The target is the NfeD-like C-terminal domain-containing protein from a Chloroflexota bacterium.

Target sequence: MLRQAESSESFSLQDMVGSTGRVSVAIPANKFGTVMISFAGASHNMTATADDEIAAGKQVKVVSVAGTNLVVTPTSVATNEGARSDA

Starting binder sequence: SLSNMSAEELKKIQQILEKILQDLAKIIEAAKKSKKVSKKTVKILESINRALQDIKFPVFKAYIAAQ

This is the structural model for those sequences.
Amino acid sequence: MLRQAESSESFSLQDMVGSTGRVSVAIPANKFGTVMISFAGASHNMTATADDEIAAGKQVKVVSVAGTNLVVTPTSVATNEGARSDA
Amino acid sequence: SLSNMSAEELKKIQQILEKILQDLAKIIEAAKKSKKVSKKTVKILESINRALQDIKFPVFKAYIAAQ
Repeated sequence: MLRQAESSESFSLQDMVGSTGRVSVAIPANKFGTVMISFAGASHNMTATADDEIAAGKQVKVVSVAGTNLVVTPTSVATNEGARSDA
Repeated sequence: SLSNMSAEELKKIQQILEKILQDLAKIIEAAKKSKKVSKKTVKILESINRALQDIKFPVFKAYIAAQ
């Protein structure tokens, strides 16, 4: 079973919807890139796609799941102090 | 061709690719933060990530079609 490396964690990709993070490797239009998403107290590197290209370093929010991949969108929300965000 | 592969085979390939991509992403982030790793090395790592994502994309599309 090739997927046993993460047996100590149990979550579905769908649980990550609404989480925010940052593009690690640029996402070209209509292709995959890499994002780092903050979820459940940890950082998760995940394959992601978006409607338009998103440069590395941009902040993103997970809006849905496509198979085993995240769909993300750019966010205008700055990290922490500049935004009104409730838990 | 990918269109002739079973959903189970395509799923296994995607799992392998995603594991490699997750590990590579950690390496790239560490390399970007390190002052000892050259920009040339980071670019090579990013090109490897690009190549793997370019492989994963059609594998994912074939998996969806085989479902």

All structures and binding effects described here were predicted by computation, and none was measured in a laboratory.

## Variant 1: Q53N and K56A

It seemed that Q53N with K56A left predicted affinity far lower than that of the starting design, the current lead. On the binder's second helix, Q53 had lain against target F32, G33 and T47, hydrogen bonding to T34 and the G33 backbone. Binder K56 had touched target F32 and bonded to T47 and N69. The variant could not be placed reliably, perhaps because the shorter side chains no longer reached these partners.

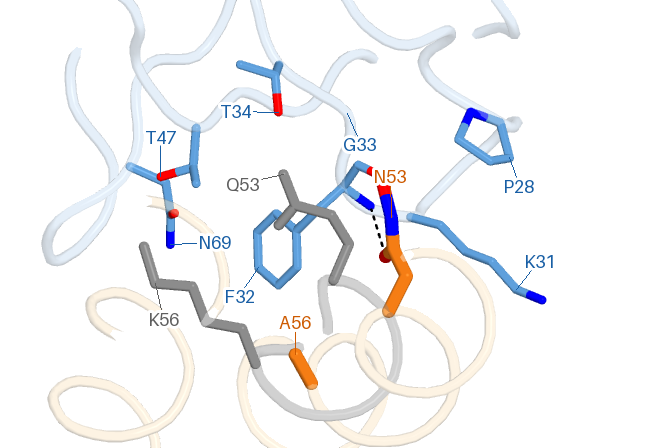
Q53N and K56A near target F32, G33, T34, T47 and N69, with old side chains in gray, new ones in orange and target residues in blue. Only one of the repeated predictions is pictured each time, with dashes for its possible hydrogen bonds; only those that persist from model to model count as bonds in the text.

## Variant 2: Q22R and D54E

The thing to know about Q22R with D54E was that the pair greatly weakened the modelled interaction. Binder Q22, on the first helix, had hydrogen bonded to the backbone of target N45, while binder D54 only grazed target K31. No dependable pose emerged. A longer, charged arginine may have suited that backbone site poorly, although the two effects could not be separated.

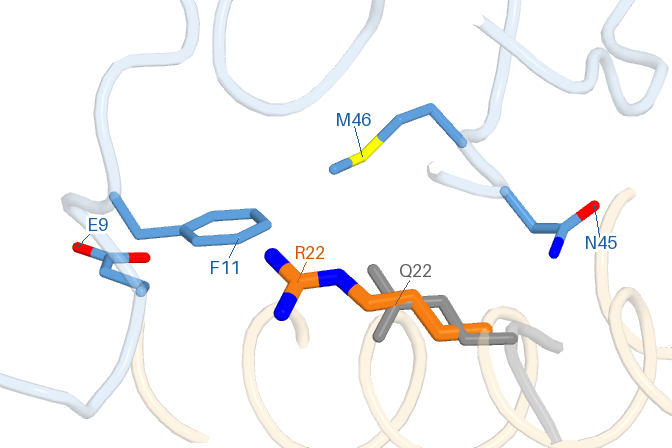
Q22R beside target E9, F11, N45 and M46.

## Variant 3: Q14D and E18A

Once Q14D and E18A were made, binding was expected to increase relative to the current lead. On the first helix, binder Q14 had only brushed target T68, whereas D14 hydrogen bonded to it. Binder E18 had bonded to target T47, including its backbone, and A18 merely skimmed T68. Aspartate is a good acceptor, and its new bond may have outweighed the loss, especially if holding a charged glutamate against the strand had been costly. Both substitutions were carried forward.

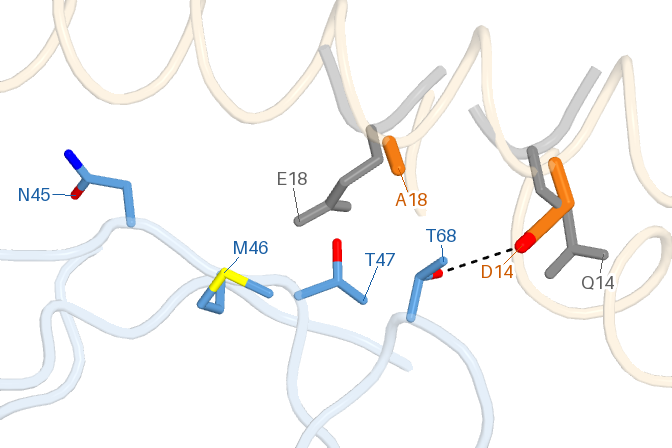
Q14D and E18A with target N45, M46, T47 and T68.

## Variant 4: Q53N and K56A

The Q53N and K56A changes, now made on the new lead, seemed to hurt predicted binding badly. Binder N53 touched target K31 and F32 and bonded to the F32 backbone, giving up the glutamine's bonds to G33, T34 and T47. Binder A56 still touched target F32 but could not replace the lysine's bonds to T68 and N69. The binder shifted and traded contacts elsewhere, which apparently did not make up for the lost polar network.

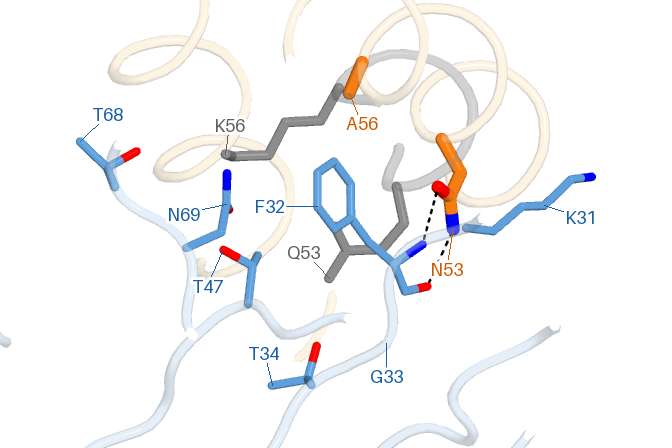
Q53N and K56A among target K31, F32, G33, T34, T47, T68 and N69.

## Variant 5: K56A and F57I

It appeared that K56A with F57I left computed affinity much lower. Binder F57 had rested on target loop residues N30, K31 and F32, next to the polar contacts made by binder K56. With both side chains reduced, no trustworthy pose was found. Losing the lysine's reach and hydrogen bonds was a plausible cause, though K56A was not tested alone.

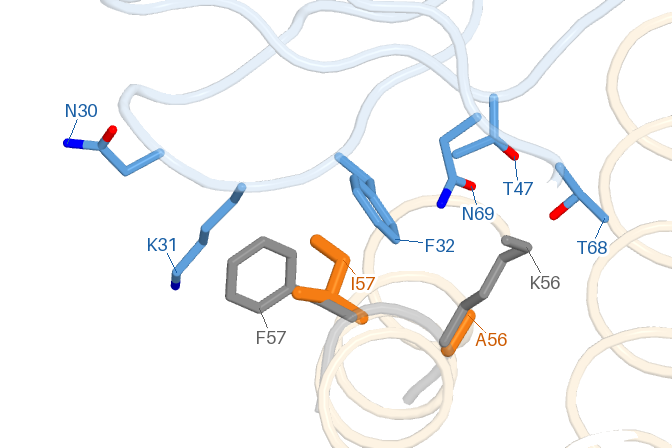
K56A and F57I, laid onto the earlier design's pose, near target N30, K31, F32, T47, T68 and N69.

## Variant 6: E46S and R50L

The main point about E46S with R50L was that the predicted interaction became far weaker. Binder E46 had no stable contact with the target, but binder R50 had leaned on target P28 and hydrogen bonded to the F32 backbone. The variant's placement was uncertain. A leucine side chain cannot make that bond, and serine favors helices less than glutamate does, so either could have contributed.

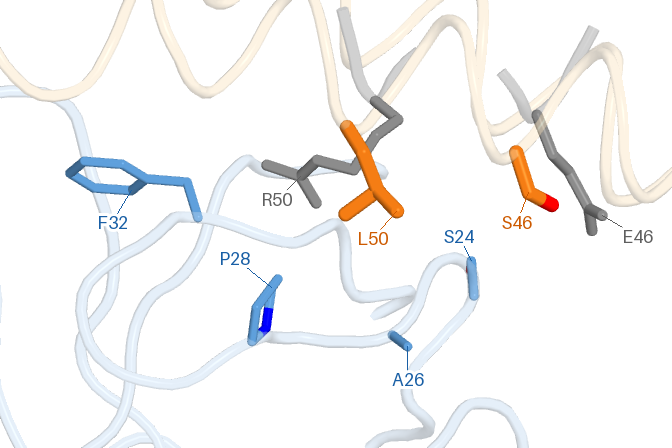
E46S and R50L with target S24, A26, P28 and F32.

## Variant 7: Q53N and F57Y

With Q53N and F57Y in place, binding was expected to fall well below that of the current lead. These substitutions shortened the binder amide that bonded to target G33, T34 and T47, and added a hydroxyl to the ring lying on target N30, K31 and F32. No convincing complex was modelled. Q53N again accompanied a steep loss, which cast suspicion on it without clearing the tyrosine.

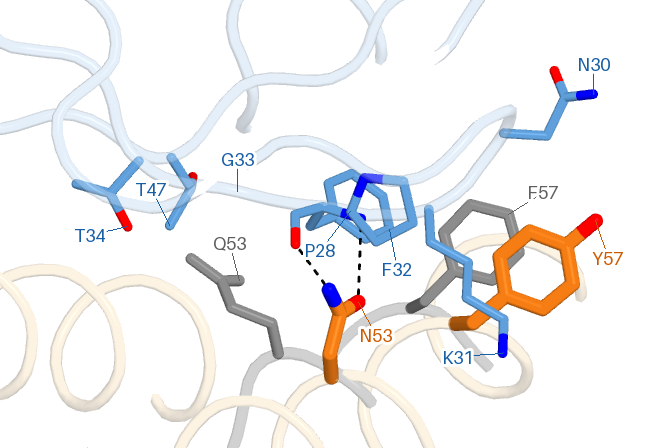
Q53N and F57Y beside target N30, K31, F32, G33, T34 and T47.

## Variant 8: A25L and F57I

The A25L and F57I changes seemed to help predicted binding. Binder A25 had touched target N45, whereas L25 reached across strand residues V25, G33 and T34. Glycine has no side chain, so leucine may have filled open space over target G33. Binder I57 kept the phenylalanine's contacts with target K31 and F32 but not N30.

The pose shifted. Binder L21 came onto target F32, binder Q15 met target T68, and binder D14 switched its bond from target T68 to N69. Binder E29 and N49 left target M36 and V25, respectively. Both substitutions were kept, and the tolerance of F57I here pointed toward K56A as the problem in variant 5.

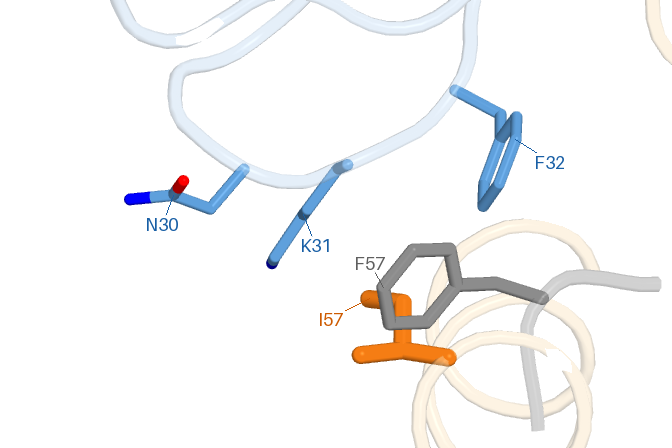
F57I against target N30, K31 and F32.

## Variant 9: N4D and Q15A

It seemed that N4D with Q15A left modelled affinity higher. Binder position 4, in a loop, made no lasting target contact with either side chain. Binder A15 only grazed target T68, on which the glutamine had rested. Elsewhere, binder Y63 gained contact with target G67, while binder L25, K26 and F60 lost target T34, N45 and T49, respectively. These contacts did not clearly explain the gain, though alanine's preference for helices may have played a part. This variant became the current lead.

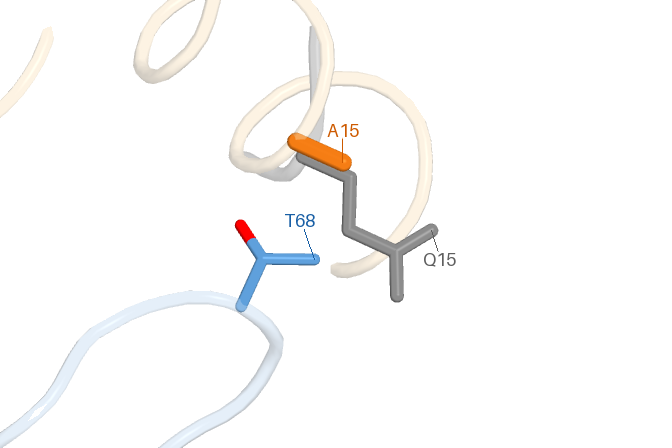
Q15A next to target T68.

## Variant 10: L25Y and Q53H

What stood out about L25Y with Q53H was a much weaker predicted interaction. Binder Y25 touched target S24 and V25, leaving the leucine's place over G33. In the current lead, binder Q53 lay on target F32 and bonded to its backbone. H53 instead bonded to target T34 and touched V25, F32 and G33. The binder moved and its L21 came off target F32, suggesting that the two rings did not fit the previous arrangement.

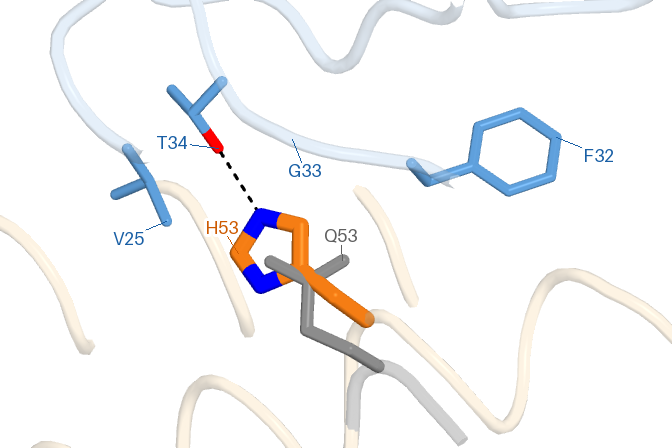
Q53H with target V25, F32, G33 and T34, the old binder laid onto the new pose.

## Variant 11: L21F and Q22Y

Once L21F and Q22Y were introduced, binding was expected to drop sharply. Binder F21 kept the leucine's contact with target F32 and added G33. Binder Y22 lay on target T34 and N45 but lacked the glutamine's bond to the N45 backbone. Extra aromatic surface was apparently a poor exchange for a well-placed amide, although crowding at position 21 was also possible.

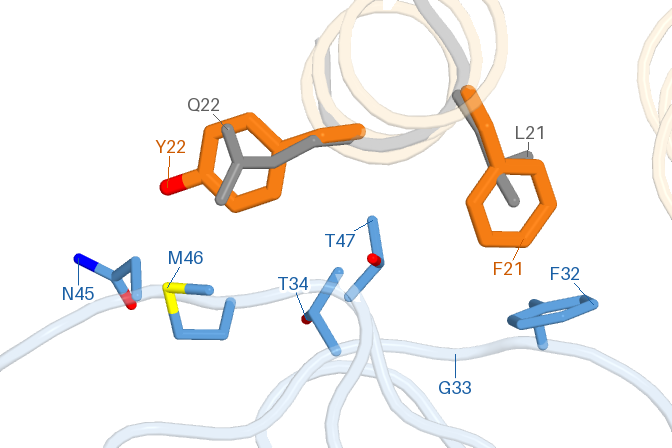
L21F and Q22Y among target F32, G33, T34, N45 and T47.

## Variant 12: Q53K and I57F

The Q53K and I57F changes seemed to do considerable harm to predicted binding. Binder K53 touched target F32, G33 and T47 and bonded to T34 instead of the F32 backbone. Binder F57 regained target N30. As the pose moved, binder A18 left target T47, binder L21 left target F32, and binder D14 returned from target N69 to T68. Phenylalanine had served in earlier leads, so a lysine charge within the interface was the likelier, but unproven, cause.

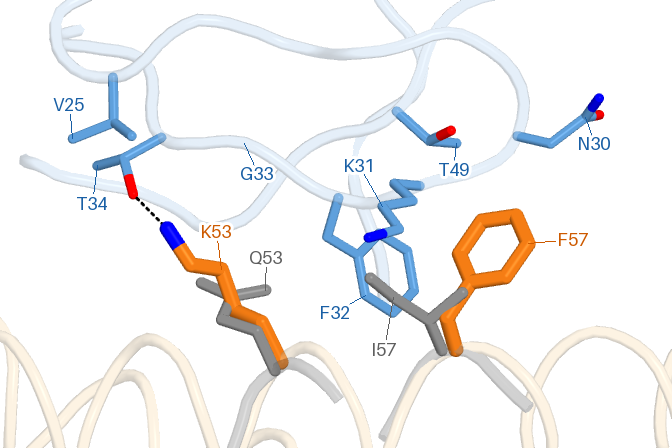
Q53K and I57F near target N30, K31, F32, G33 and T34, the old binder laid onto the new pose.

## Variant 13: Q22Y and Q53M

It appeared that Q22Y with Q53M left computed affinity far lower. Binder Y22 spread over target V25, T34 and N45, while binder M53 touched T47 instead of F32. Both glutamines' bonds to the target backbone disappeared, and the shifted binder also lost the contacts of its A18 and Y63 with target T47 and G67. Methionine resembles glutamine in size, suggesting that the amide mattered as well as the shape.

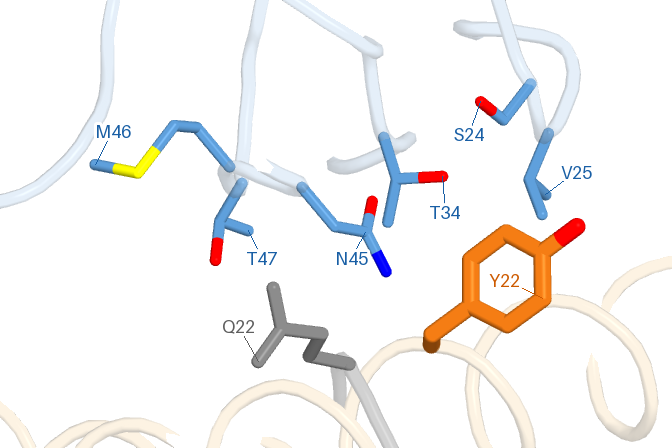
Q22Y beside target V25, T34, N45 and T47.

## Variant 14: L21Y and I64F

The thing to know about L21Y with I64F was that the modelled interaction weakened greatly. Binder Y21 touched target F32, G33 and T47 and bonded to the F32 backbone. Binder position 64 barely reached target A66 before or after. Several contacts appeared elsewhere, but binder L25 lost target G33. The tyrosine may have crowded out that leucine, though the contacts alone did not account for so large a decline.

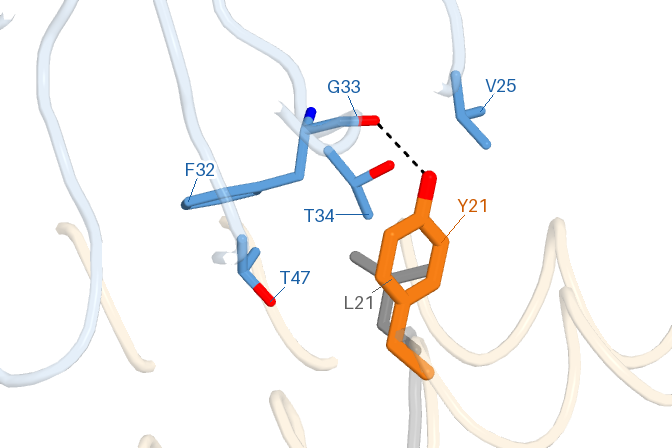
L21Y with target V25, F32, G33, T34 and T47.

## Variant 15: Q22I and L25P

With Q22I and L25P, binding was expected to decrease steeply relative to the current lead. Binder I22 lay along target N45, M46 and T47 without the glutamine's backbone bond. Binder P25 retained target V25 but not G33, and binder L21 and Q53 both lost their packing against target F32. Proline lacks the amide hydrogen needed within a helix, so distortion of the first helix may have compounded the missing bond.

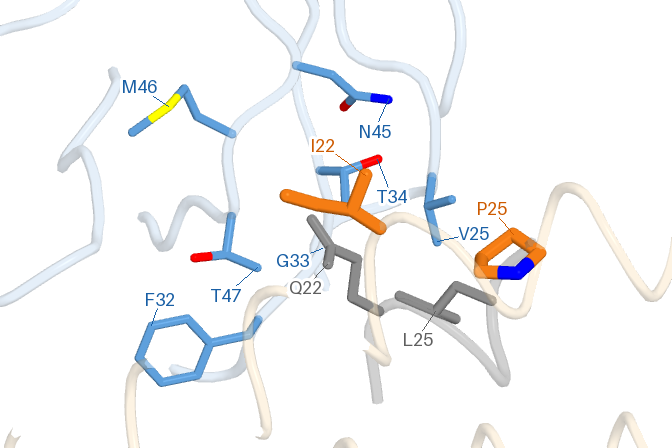
Q22I and L25P near target V25, F32, G33, N45, M46 and T47.

## Variant 16: L21G and I64V

The L21G and I64V changes seemed to hurt predicted binding severely. Binder L21 had rested on target F32, whereas binder I64 only skimmed target A66. The variant had no reliable pose. Glycine both removes a hydrophobic side chain and loosens a helix, making it a more probable cause than the small trim at the periphery.

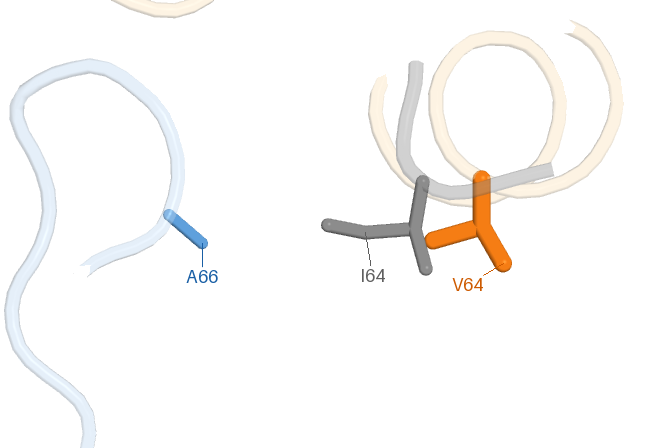
I64V near target A66, the variant laid onto the earlier design's pose.

## Variant 17: L21V and L25V

It seemed that L21V with L25V left predicted affinity much lower. Binder V21 touched target T47 rather than F32. The valine at binder position 25 only brushed target V25, T34 and N45, losing the leucine's hold on V25 and G33. In the altered pose, binder Q53 lost its bond to the target F32 backbone and binder F60 left target N69. Valine was hydrophobic but probably too short, and it also favors helices less than leucine.

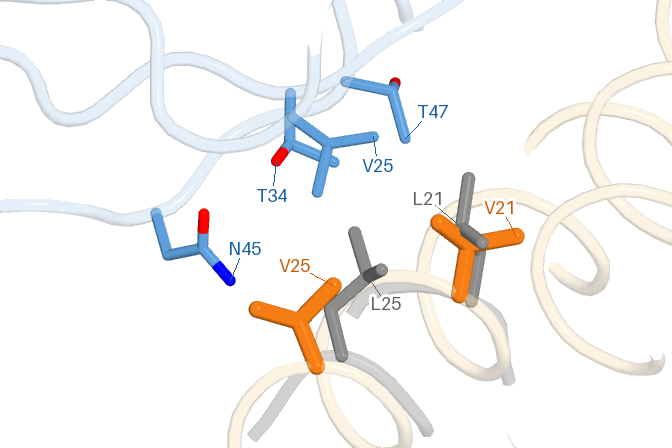
L21V and L25V with target V25, T34, N45 and T47, the old binder laid onto the new pose.

## Variant 18: L21V and Q53F

The main point about L21V with Q53F was a far weaker computed interaction. Binder V21 made no consistent target contact. Binder F53 covered target V25, F32, G33 and T34, but its ring could not bond to the F32 backbone. The pose moved, taking binder L25 off target G33 and binder F60 off target N69. Broader coverage from one residue apparently did not replace the fit of the leucines and glutamine.

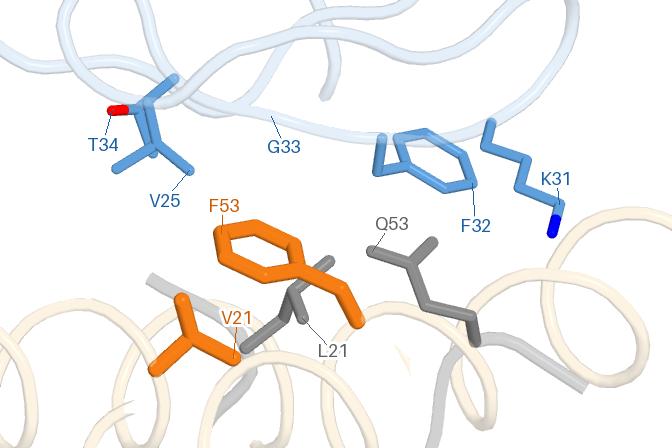
L21V and Q53F among target V25, K31, F32, G33 and T34.

## Variant 19: Q53N and K56A

Once Q53N and K56A were applied to the current lead, binding was expected to decrease greatly. Binder Q53 and K56 had both lain on target F32, bonding to its backbone and to N69, respectively. The variant could not be positioned with confidence. The gains made elsewhere in the binder evidently did not free it from needing at least one of these long polar side chains.

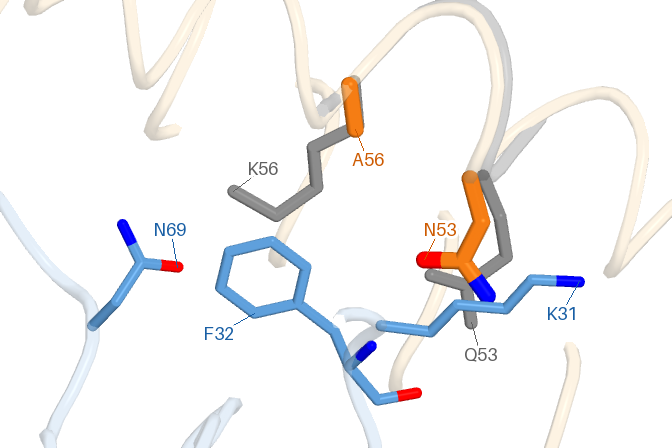
Q53N and K56A, laid onto the earlier design's pose, near target K31, F32 and N69.

## The resulting binder

The best design overall was variant 9, carrying N4D, Q14D, Q15A, E18A, A25L and F57I. It was predicted to bind far better than the starting design, with a confidently modelled interface.

Final binder sequence: SLSDMSAEELKKIDAILAKILQDLLKIIEAAKKSKKVSKKTVKILESINRALQDIKIPVFKAYIAAQ

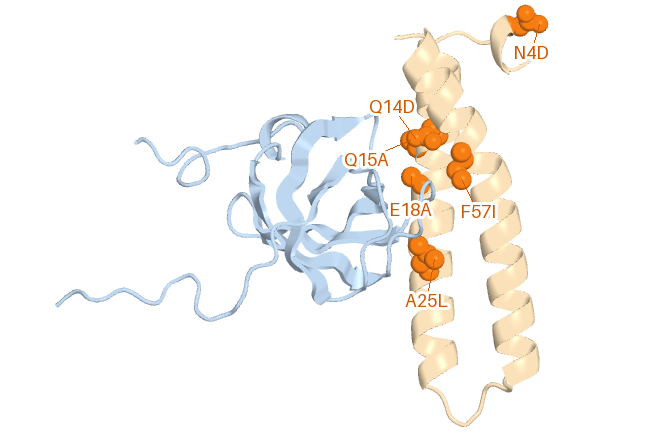
The whole final complex, with the target in pale blue, the binder in pale orange and side chains that differ from the start as orange spheres.

## What the predictions favored

The predictions favored a binder that surrounded target F32, using L21 from the first helix and Q53, K56, I57 and F60 from the second. Medium-sized hydrophobic side chains suited this region: leucine at binder 21, leucine at binder 25 over target V25 and G33, and isoleucine at binder 57 against target K31 and F32. Binder F60 and Y63 extended the aromatic contact toward target A66 and G67.

The favored polar groups were glutamines at binder 22 and 53, reaching the backbones of target N45 and F32, with binder D14 and K56 both bonding to target N69. A small alanine was enough at binder 18, against target T47.

Substitutions came in pairs, so individual preferences remained inferences. Still, the predictions argued against replacing either glutamine, cutting K56 to alanine, or exchanging the leucines at 21 and 25 for aromatic rings, valine or helix-breaking residues. Additional contacts were no guarantee of better predicted binding when they came at the expense of the backbone hydrogen bonds or the fit around target F32 and G33.